Fitting a nanobody to the loops of a DUF192 protein

A surface that mixes acids, bases and aromatic rings poses an awkward chemical problem. A binder has to cover the greasy parts while giving a partner to each charge it screens from water. The site here, made mostly of loops, belongs to a DUF192 domain-containing protein from an Alphaproteobacteria bacterium.

Target sequence: MMKLMLPLYLVFAGCGEAADAPQTLPERVVQVGTTQVTAQTADDTDERAKGLMFVKRMPADEGMLFVWPEAEERSFWMRNTFIPLDLLYVSRGKVVSIIEGAKPHDETGLPSGKPADMVLEMNAGWVKAHGIRIGDTVTLK

Starting nanobody (VHH, 114 residues): DVQLQESGGGLVQAGGSLRLSCAASGSLSDFNAVGWWRQAPGKEREFVARITDSGSTKLADSVKGRFTISIDSAENTLALQMNRLKPEDTAVYYCFAFTERHYWGQGTQVTVSS

The two are predicted to dock like this:
């Protein structure tokens, strides 16, 4: 009886460091009002801390969803974030606060002002383009 | 849960100085950033100053050259030194700190008389 062993090797990618590169996370479909988007989902401390850092471009219908088990007042910042973003603070399936046009590289905190258990980050201009408002329903598919 | 408590507010003449302090129940070094916002009567809260975990500071344009933000690690306190105060600096000053959660103090009143 012969055991087939697959070779295990670590591939160190080129000159770039993994810490200075965008992350890739599992996607989910998120419904906001009547609009659907595809969002990479960050659901642990390290994934949420990295967020969309080092992303140079993002398709208009894609974003990142940040999730917590409980609603708390949140703050986000734009450290190492190269593209301008709109932020939706969400509590219990409803948009409770919106920040439009968060500026790249700005390490000033962007407080939610209300407890939030999810945040959706989209390209800046997305909120206006789709008429998103406080009180809109947010549903995960 | 983190609690923040401001002190050092009060009434001061224009041109005078005040030093605000903020004590935290947890280590200030554990936050992404700590700092100050203020809210004048009838206005929205506005950013004043912050220090990040890398030691980077930022002050609002309206207070640059007059205010200084610092951390005393040994005392675990955040300070805002406010010099050459103007009546338009009159506000409730809120200490903040954040990681993923955002924490506010209860605020301390600063009143600058002309």
């Amino acid at each position: 009886m012969m055991k087939l062993m697959l070779p295990l090797y670590l591939v160190f990618a080129g000159c770039g460091e993994a810490a200075d590169a965008p992350q890739t996370l599992p996607e989910r479909v998120v419904q906001v009002g009547t609009t659907q988007v595809t969002a990479q989902t960050a659901d642990d401390t390290d994934e949420r801390a990295k967020g969309l850092m080092f992303v140079k471009r993002m398709p208009a219908d894609e974003g990142m969803l940040f999730v917590w088990p409980e609603a708390e007042e949140r703050s986000f910042w734009m450290r190492n974030t190269f593209i301008p973003l709109d932020l939706l603070y969400v509590s219990r399936g409803k948009v409770v606060s919106i920040i439009e046009g968060a500026k790249p590289h700005d390490e000033t905190g962007l407080p939610s002002g209300k407890p939030a258990d999810m945040v959706l980050e989209m390209n800046a201009g997305w909120v206006k383009a789709h008429g998103i408002r406080i009180g809109d329903t947010v549903t995960l598919k | 849960d983190v609690q923040l408590q401001e002190s050092g507010g009060g009434l001061v003449q224009a041109g005078g100085s005040l030093r605000l302090s903020c004590a935290a129940s947890g280590s200030l070094s554990d936050f992404n950033a700590v700092g100050w916002w203020r809210q004048a009567p009838g206005k929205e809260r506005e950013f004043v100053a912050r220090i990040t975990d890398s030691g980077s500071t930022k002050l609002a344009d309206s207070v640059k050259g007059r205010f200084t933000i610092s951390i005393d690690s040994a005392e675990n306190t955040l300070a805002l030194q406010m010099n050459r105060l103007k009546p338009e600096d009159t506000a409730v000053y809120y200490c903040f700190a954040f990681t993923e959660r955002h924490y506010w103090g209860q605020g301390t009143q600063v009143t600058v008389s002309s």

All structures and binding outcomes here were computed predictions, with no experiment behind them. Residues are numbered sequentially along each chain, not by an antibody scheme. A script made each mutant from the running best, initially the starting nanobody, and mutations were carried forward only where stated.

1. Carrying D53E+E100L, the binder was predicted to bind far worse than the running best. Asp53 in CDR2 had formed a salt bridge with target Arg79, while Glu100 in CDR3 had paired with target Arg48 and hydrogen-bonded to target Trp68. Leucine can make neither polar interaction, and a longer acid at 53 may have fitted poorly. No reliable pose emerged to suggest which mattered more.

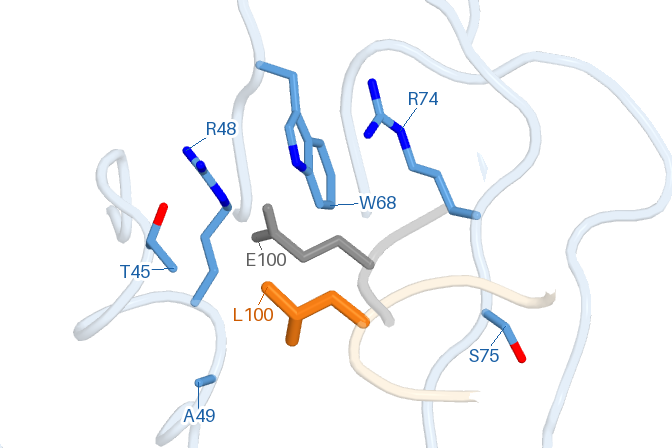
E100L near target Arg48, Trp68 and Ser75, with the old side chain gray, the new one orange and target residues blue. Here and below, any dashes link polar atoms that lie close in one sampled model; a bond that most other predictions lack is treated as absent in the text.

2. Predicted affinity for the T99P+E100D mutant fell sharply, and its placement was uncertain. In CDR3, Thr99 had only grazed target Ser75, but neighboring Glu100 had made a backbone hydrogen bond to it. Proline may have distorted that stretch, and aspartate, though still acidic, may have been too short for target Arg48.

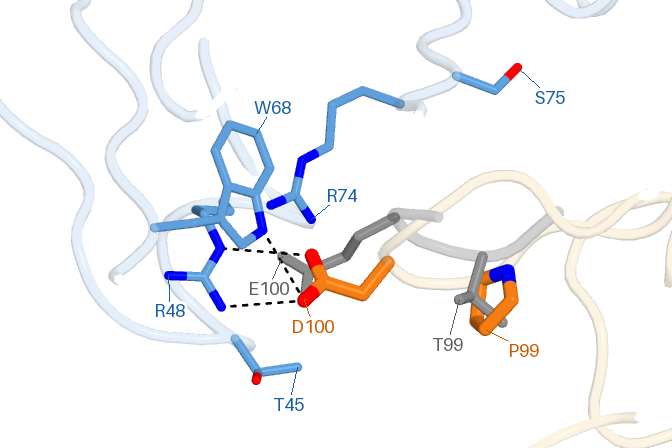
T99P+E100D with target Arg48, Trp68, Arg74 and Ser75.

3. R50K+T52G was strongly unfavorable for predicted binding. In CDR2, Arg50 had rested against target Glu107, and Thr52 against target Trp77. Lysine lacks arginine's broad, flat tip and glycine has no side chain, so both contacts may have suffered, but there was no dependable complex to inspect.

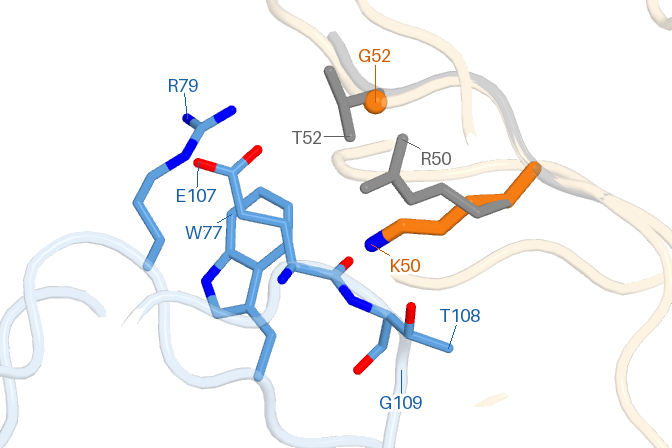
R50K+T52G laid onto the earlier pose, near target Trp77, Glu107 and Thr108.

4. Computed affinity following F98W turned out about unchanged. Phe98 in CDR3 had lain against target Ser75, Trp77 and Gly109. Tryptophan kept those contacts and also reached target Phe76, so there seemed to be room for a larger ring, but little reward.

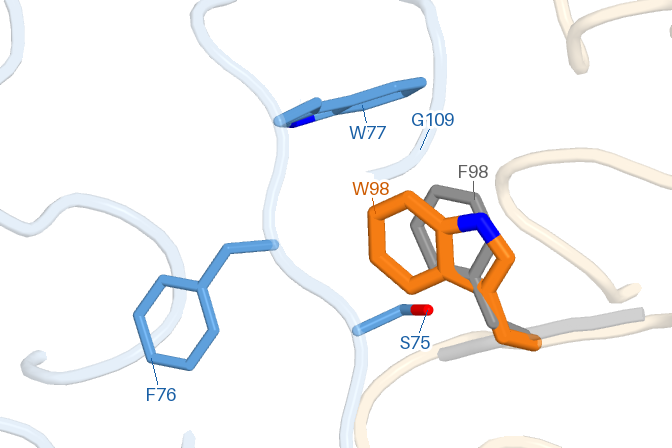
F98W among target Ser75, Phe76, Trp77 and Gly109.

5. With T99N, predicted binding went up, and this mutant became the running best. Asparagine at this CDR3 position only brushed target Ser75, as threonine had, so the contacts did not explain the gain. Removing threonine's branch near the backbone may have suited the loop's shape.

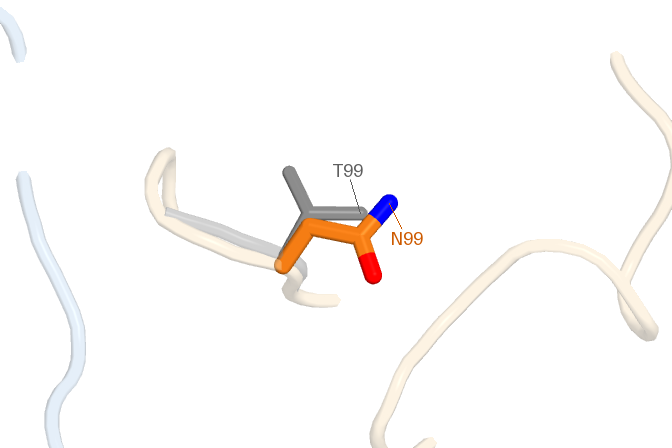
T99N, with no target residue close enough to be drawn.

6. F98Y was expected to leave the binder holding the target far less tightly. Tyrosine adds only a hydroxyl to the ring that had met target Ser75, Trp77 and Gly109, yet no convincing pose remained. Since the bulkier tryptophan was tolerated, a poorly placed polar group at the ring's tip seemed a likelier cause than overall size.

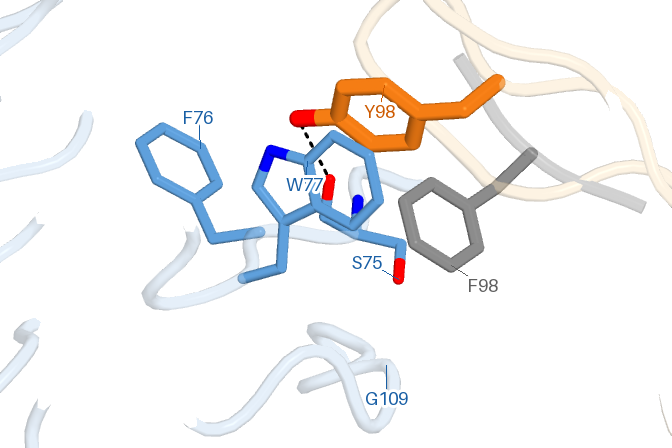
F98Y beside target Ser75, Phe76, Trp77 and Gly109.

7. Carrying F98Y+E100V, the binder was severely impaired in modelled binding and could not be placed reliably. Valine has no carboxylate to offer target Arg48 and Trp68, the partners of binder Glu100. However, F98Y had been very damaging alone, so valine's share was unknown.

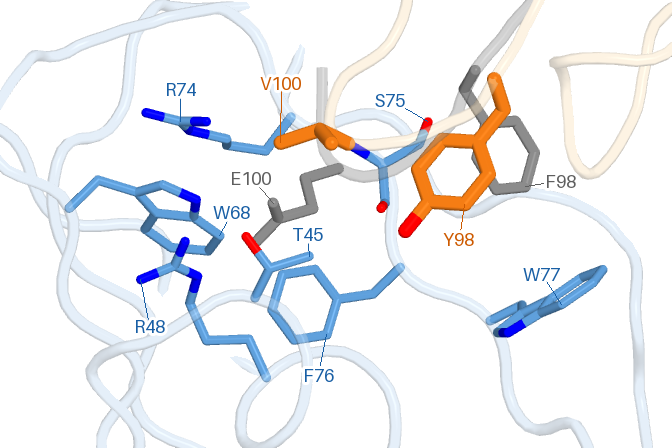
F98Y+E100V laid onto the earlier pose, with target Arg48, Trp68, Ser75 and Trp77.

8. Predicted affinity for the T57I mutant went down. This CDR2 mutation exchanged a small polar side chain for a larger, greasy one. Neither made lasting contact with the target, leaving the loss unexplained.

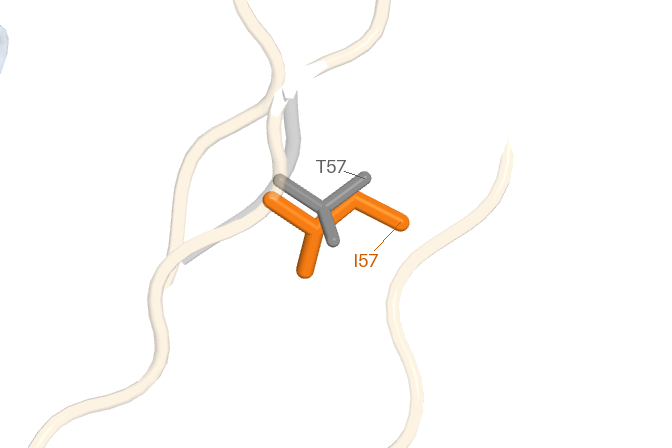
T57I, with no target residue within drawing range.

9. R50K+K58H was computed to be highly unfavorable for binding. In the running best, CDR2 Arg50 hydrogen-bonded to the backbone of target Glu107, while its CDR2 companion Lys58 formed a salt bridge with target Asp106 and a hydrogen bond with target Thr108. Histidine is shorter than lysine and mostly neutral, and lysine offers fewer hydrogen bonds than arginine. Either mutation could explain why no clear pose appeared.

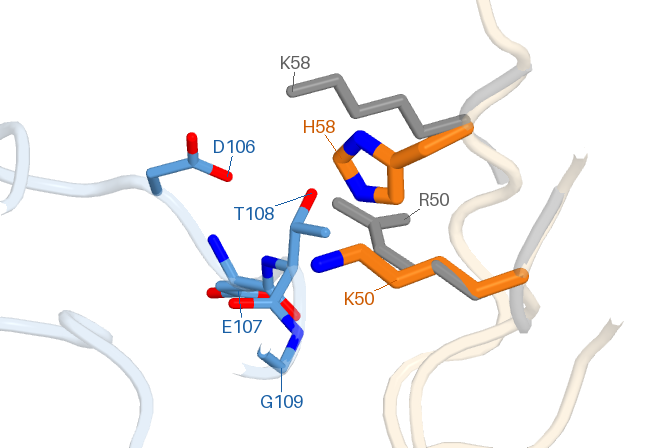
R50K+K58H laid onto the earlier pose, beside target Asp106, Glu107 and Thr108.

10. Modelled affinity following N32I+F98Y turned out much lower, with no trustworthy pose. Asn32 in CDR1 and Phe98 in CDR3 had both touched target Trp77. Isoleucine could plausibly sit against an aromatic ring, but its effect could not be separated from that of the damaging tyrosine.

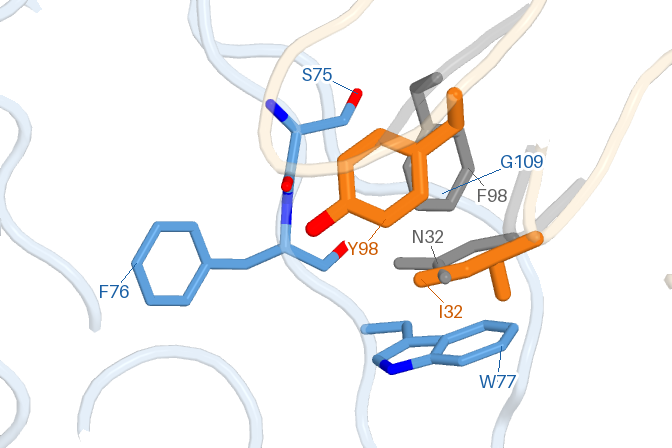
N32I+F98Y laid onto the earlier pose, near target Ser75, Trp77 and Gly109.

11. As for E100M, predicted binding dropped steeply. Methionine kept the backbone hydrogen bond to target Ser75 and nestled against target Arg48, Trp68 and Phe76, but the salt bridge to Arg48 and the hydrogen bond to Trp68 were gone. This single mutation suggested that filling the space was no substitute for supplying an acid.

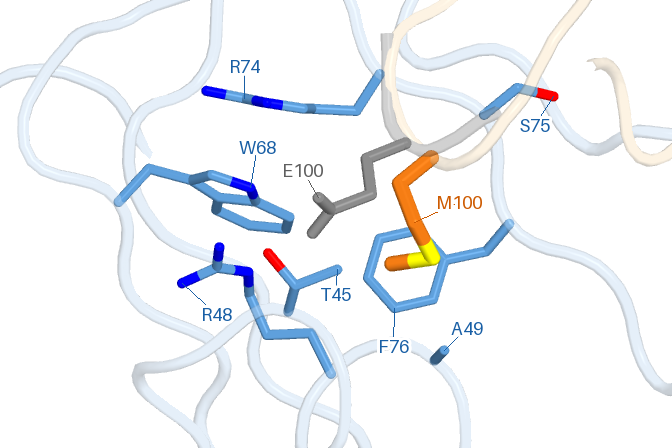
E100M among target Arg48, Trp68, Ser75 and Phe76.

12. H102I was predicted to leave the binder gripping more tightly, and it joined T99N in the running best. Like histidine, isoleucine at this CDR3 position touched target Glu73, Arg74, Ser75 and Pro111 and made a backbone hydrogen bond to Glu73. Histidine's hydrogen bond to target Ser75 was lost, apparently affordably. Perhaps it had not repaid the cost of taking a polar ring out of water.

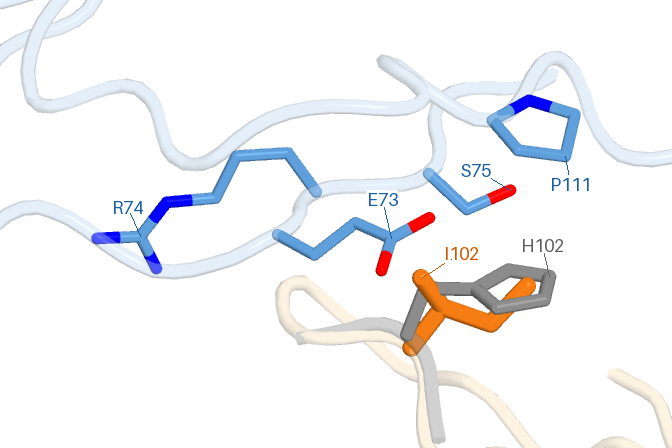
H102I with target Glu73, Arg74, Ser75 and Pro111.

13. Carrying S56D, the binder was essentially unchanged in predicted binding. Ser56 in CDR2 had no persistent target contact, whereas aspartate brought a negative charge near target Glu107. Surrounding water may have softened the repulsion.

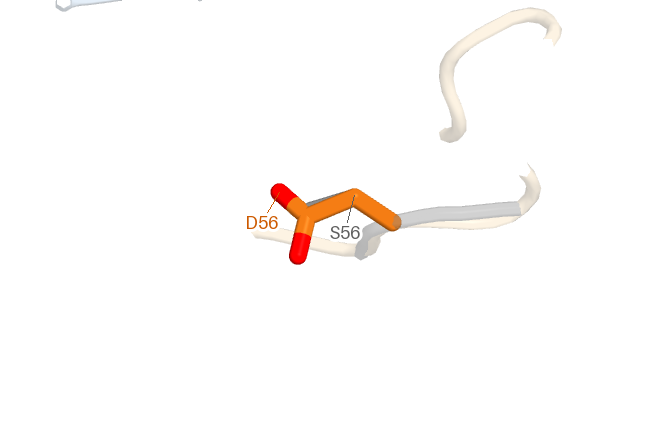
S56D, with no target residue near enough to be shown.

14. Predicted affinity for the S54K mutant stayed about the same. Ser54 in CDR2 had scarcely reached target Arg79, while lysine lay against it, bringing positive charges together. The added contact and the repulsion may have roughly cancelled.

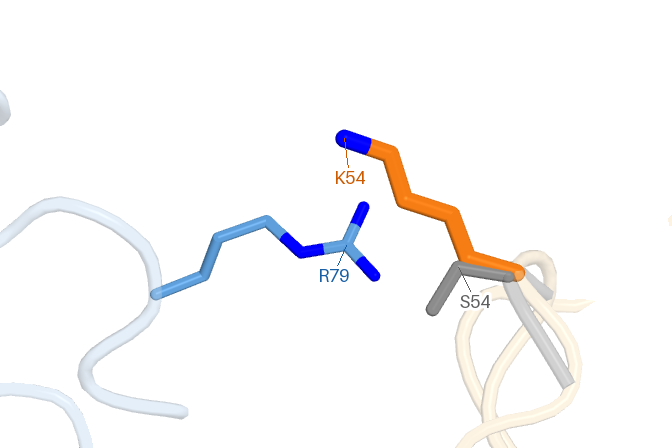
S54K next to target Arg79.

15. F98V+N99D was very unfavorable for modelled binding and gave no credible complex. Valine removed the ring that had covered target Ser75, Trp77 and Gly109, while aspartate put another negative charge beside binder Glu100. Lost packing, a disturbed CDR3 or both could have been responsible.

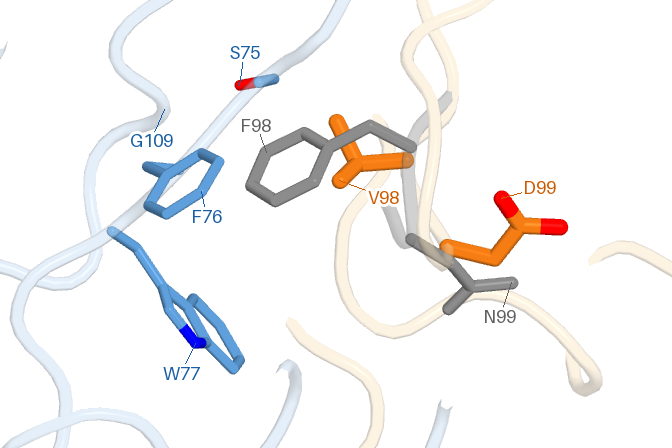
F98V+N99D laid onto the earlier pose, with target Ser75, Trp77 and Gly109.

16. Computed affinity following T57I+I102A turned out higher, and both mutations entered the running best. Ile57 made no stable target contact. Ala102 gave up target Ser75 and Pro111 but still touched target Glu73 and Arg74, keeping the backbone bond to Glu73. Binder Phe96 now met target Pro111, and binder Arg50 leaned on and hydrogen-bonded to target Thr108, which lost its bond to binder Lys58. Since T57I had hurt in an earlier background, the smaller alanine may have let the interface settle, though it was never tested alone.

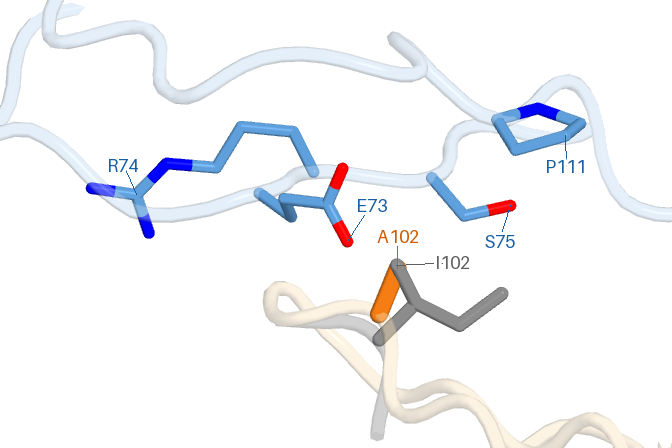
I102A with target Glu73, Arg74, Ser75 and Pro111.

17. With R50K, predicted binding fell a long way. Lysine still touched target Glu107 and Thr108, but arginine's hydrogen bond to Thr108 disappeared and the pose shifted. Positive charge alone seemed insufficient, pointing to arginine's reach and hydrogen-bonding geometry. That reading also fitted both earlier double mutants containing R50K.

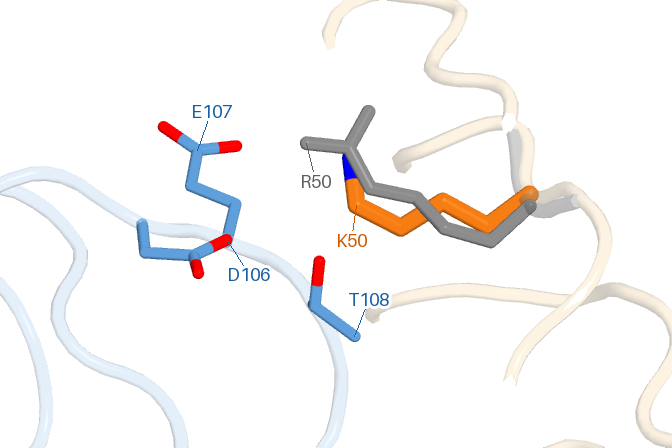
R50K near target Asp106, Glu107 and Thr108.

18. F98K+E100P was expected to leave the binder far more weakly attached, and its position was unresolved. Lysine put a charge where a ring had met target Trp77. Proline removed the acid facing target Arg48 and may have disrupted backbone pairing with target Ser75. Either could have been enough.

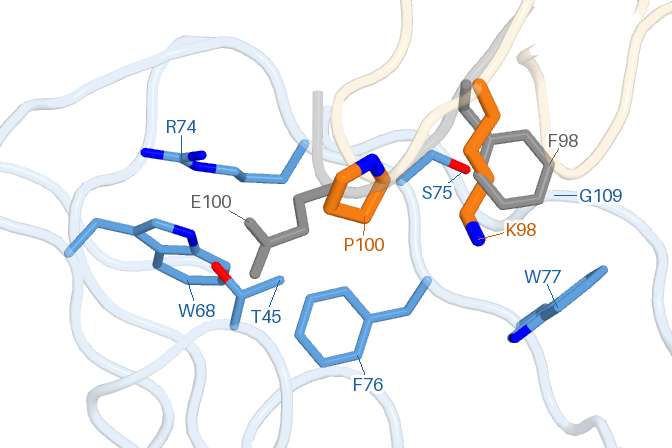
F98K+E100P laid onto the earlier pose, with target Trp68, Ser75 and Trp77.

The best design overall was mutant 16, which carried T57I+T99N+H102A relative to the start. It was predicted to bind far better than the starting nanobody, with a confidently modelled interface.

Final sequence: DVQLQESGGGLVQAGGSLRLSCAASGSLSDFNAVGWWRQAPGKEREFVARITDSGSIKLADSVKGRFTISIDSAENTLALQMNRLKPEDTAVYYCFAFNERAYWGQGTQVTVSS

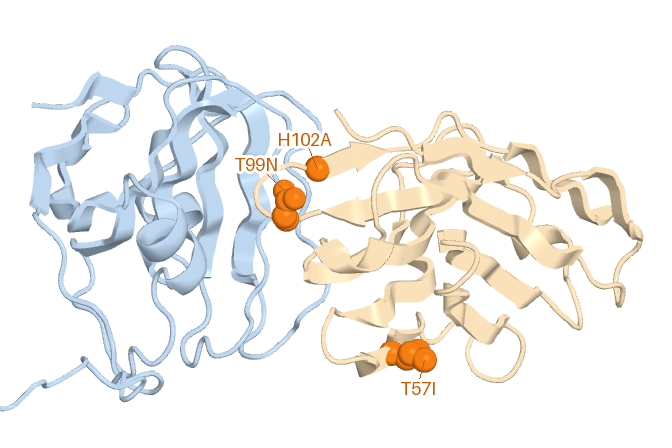
The whole final complex, with the target pale blue, the binder pale orange and side chains that differ from the start as orange spheres.

Against this target, the predictions favor glutamate at binder position 100 to engage target Arg48 and Trp68, phenylalanine or tryptophan at 98 to cover target Ser75, Trp77 and Gly109, and arginine at 50 for target Glu107 and Thr108. They prefer asparagine to threonine at 99, and a nonpolar residue at 102, with alanine best when accompanied by Ile57.

The favored interface also retains CDR3 backbone bonds to target Glu73 and Ser75, salt bridges from binder Asp53, Lys58 and Arg101 to target Arg79, Asp106 and Glu72 respectively, and binder Trp37, Phe96 and Trp104 around target Pro111, although none of these was tested in isolation. The charges tried at binder positions 54 and 56 made little difference. The predictions argue most clearly against losing the acid at 100, and against two swaps that look conservative: tyrosine at 98 and lysine at 50.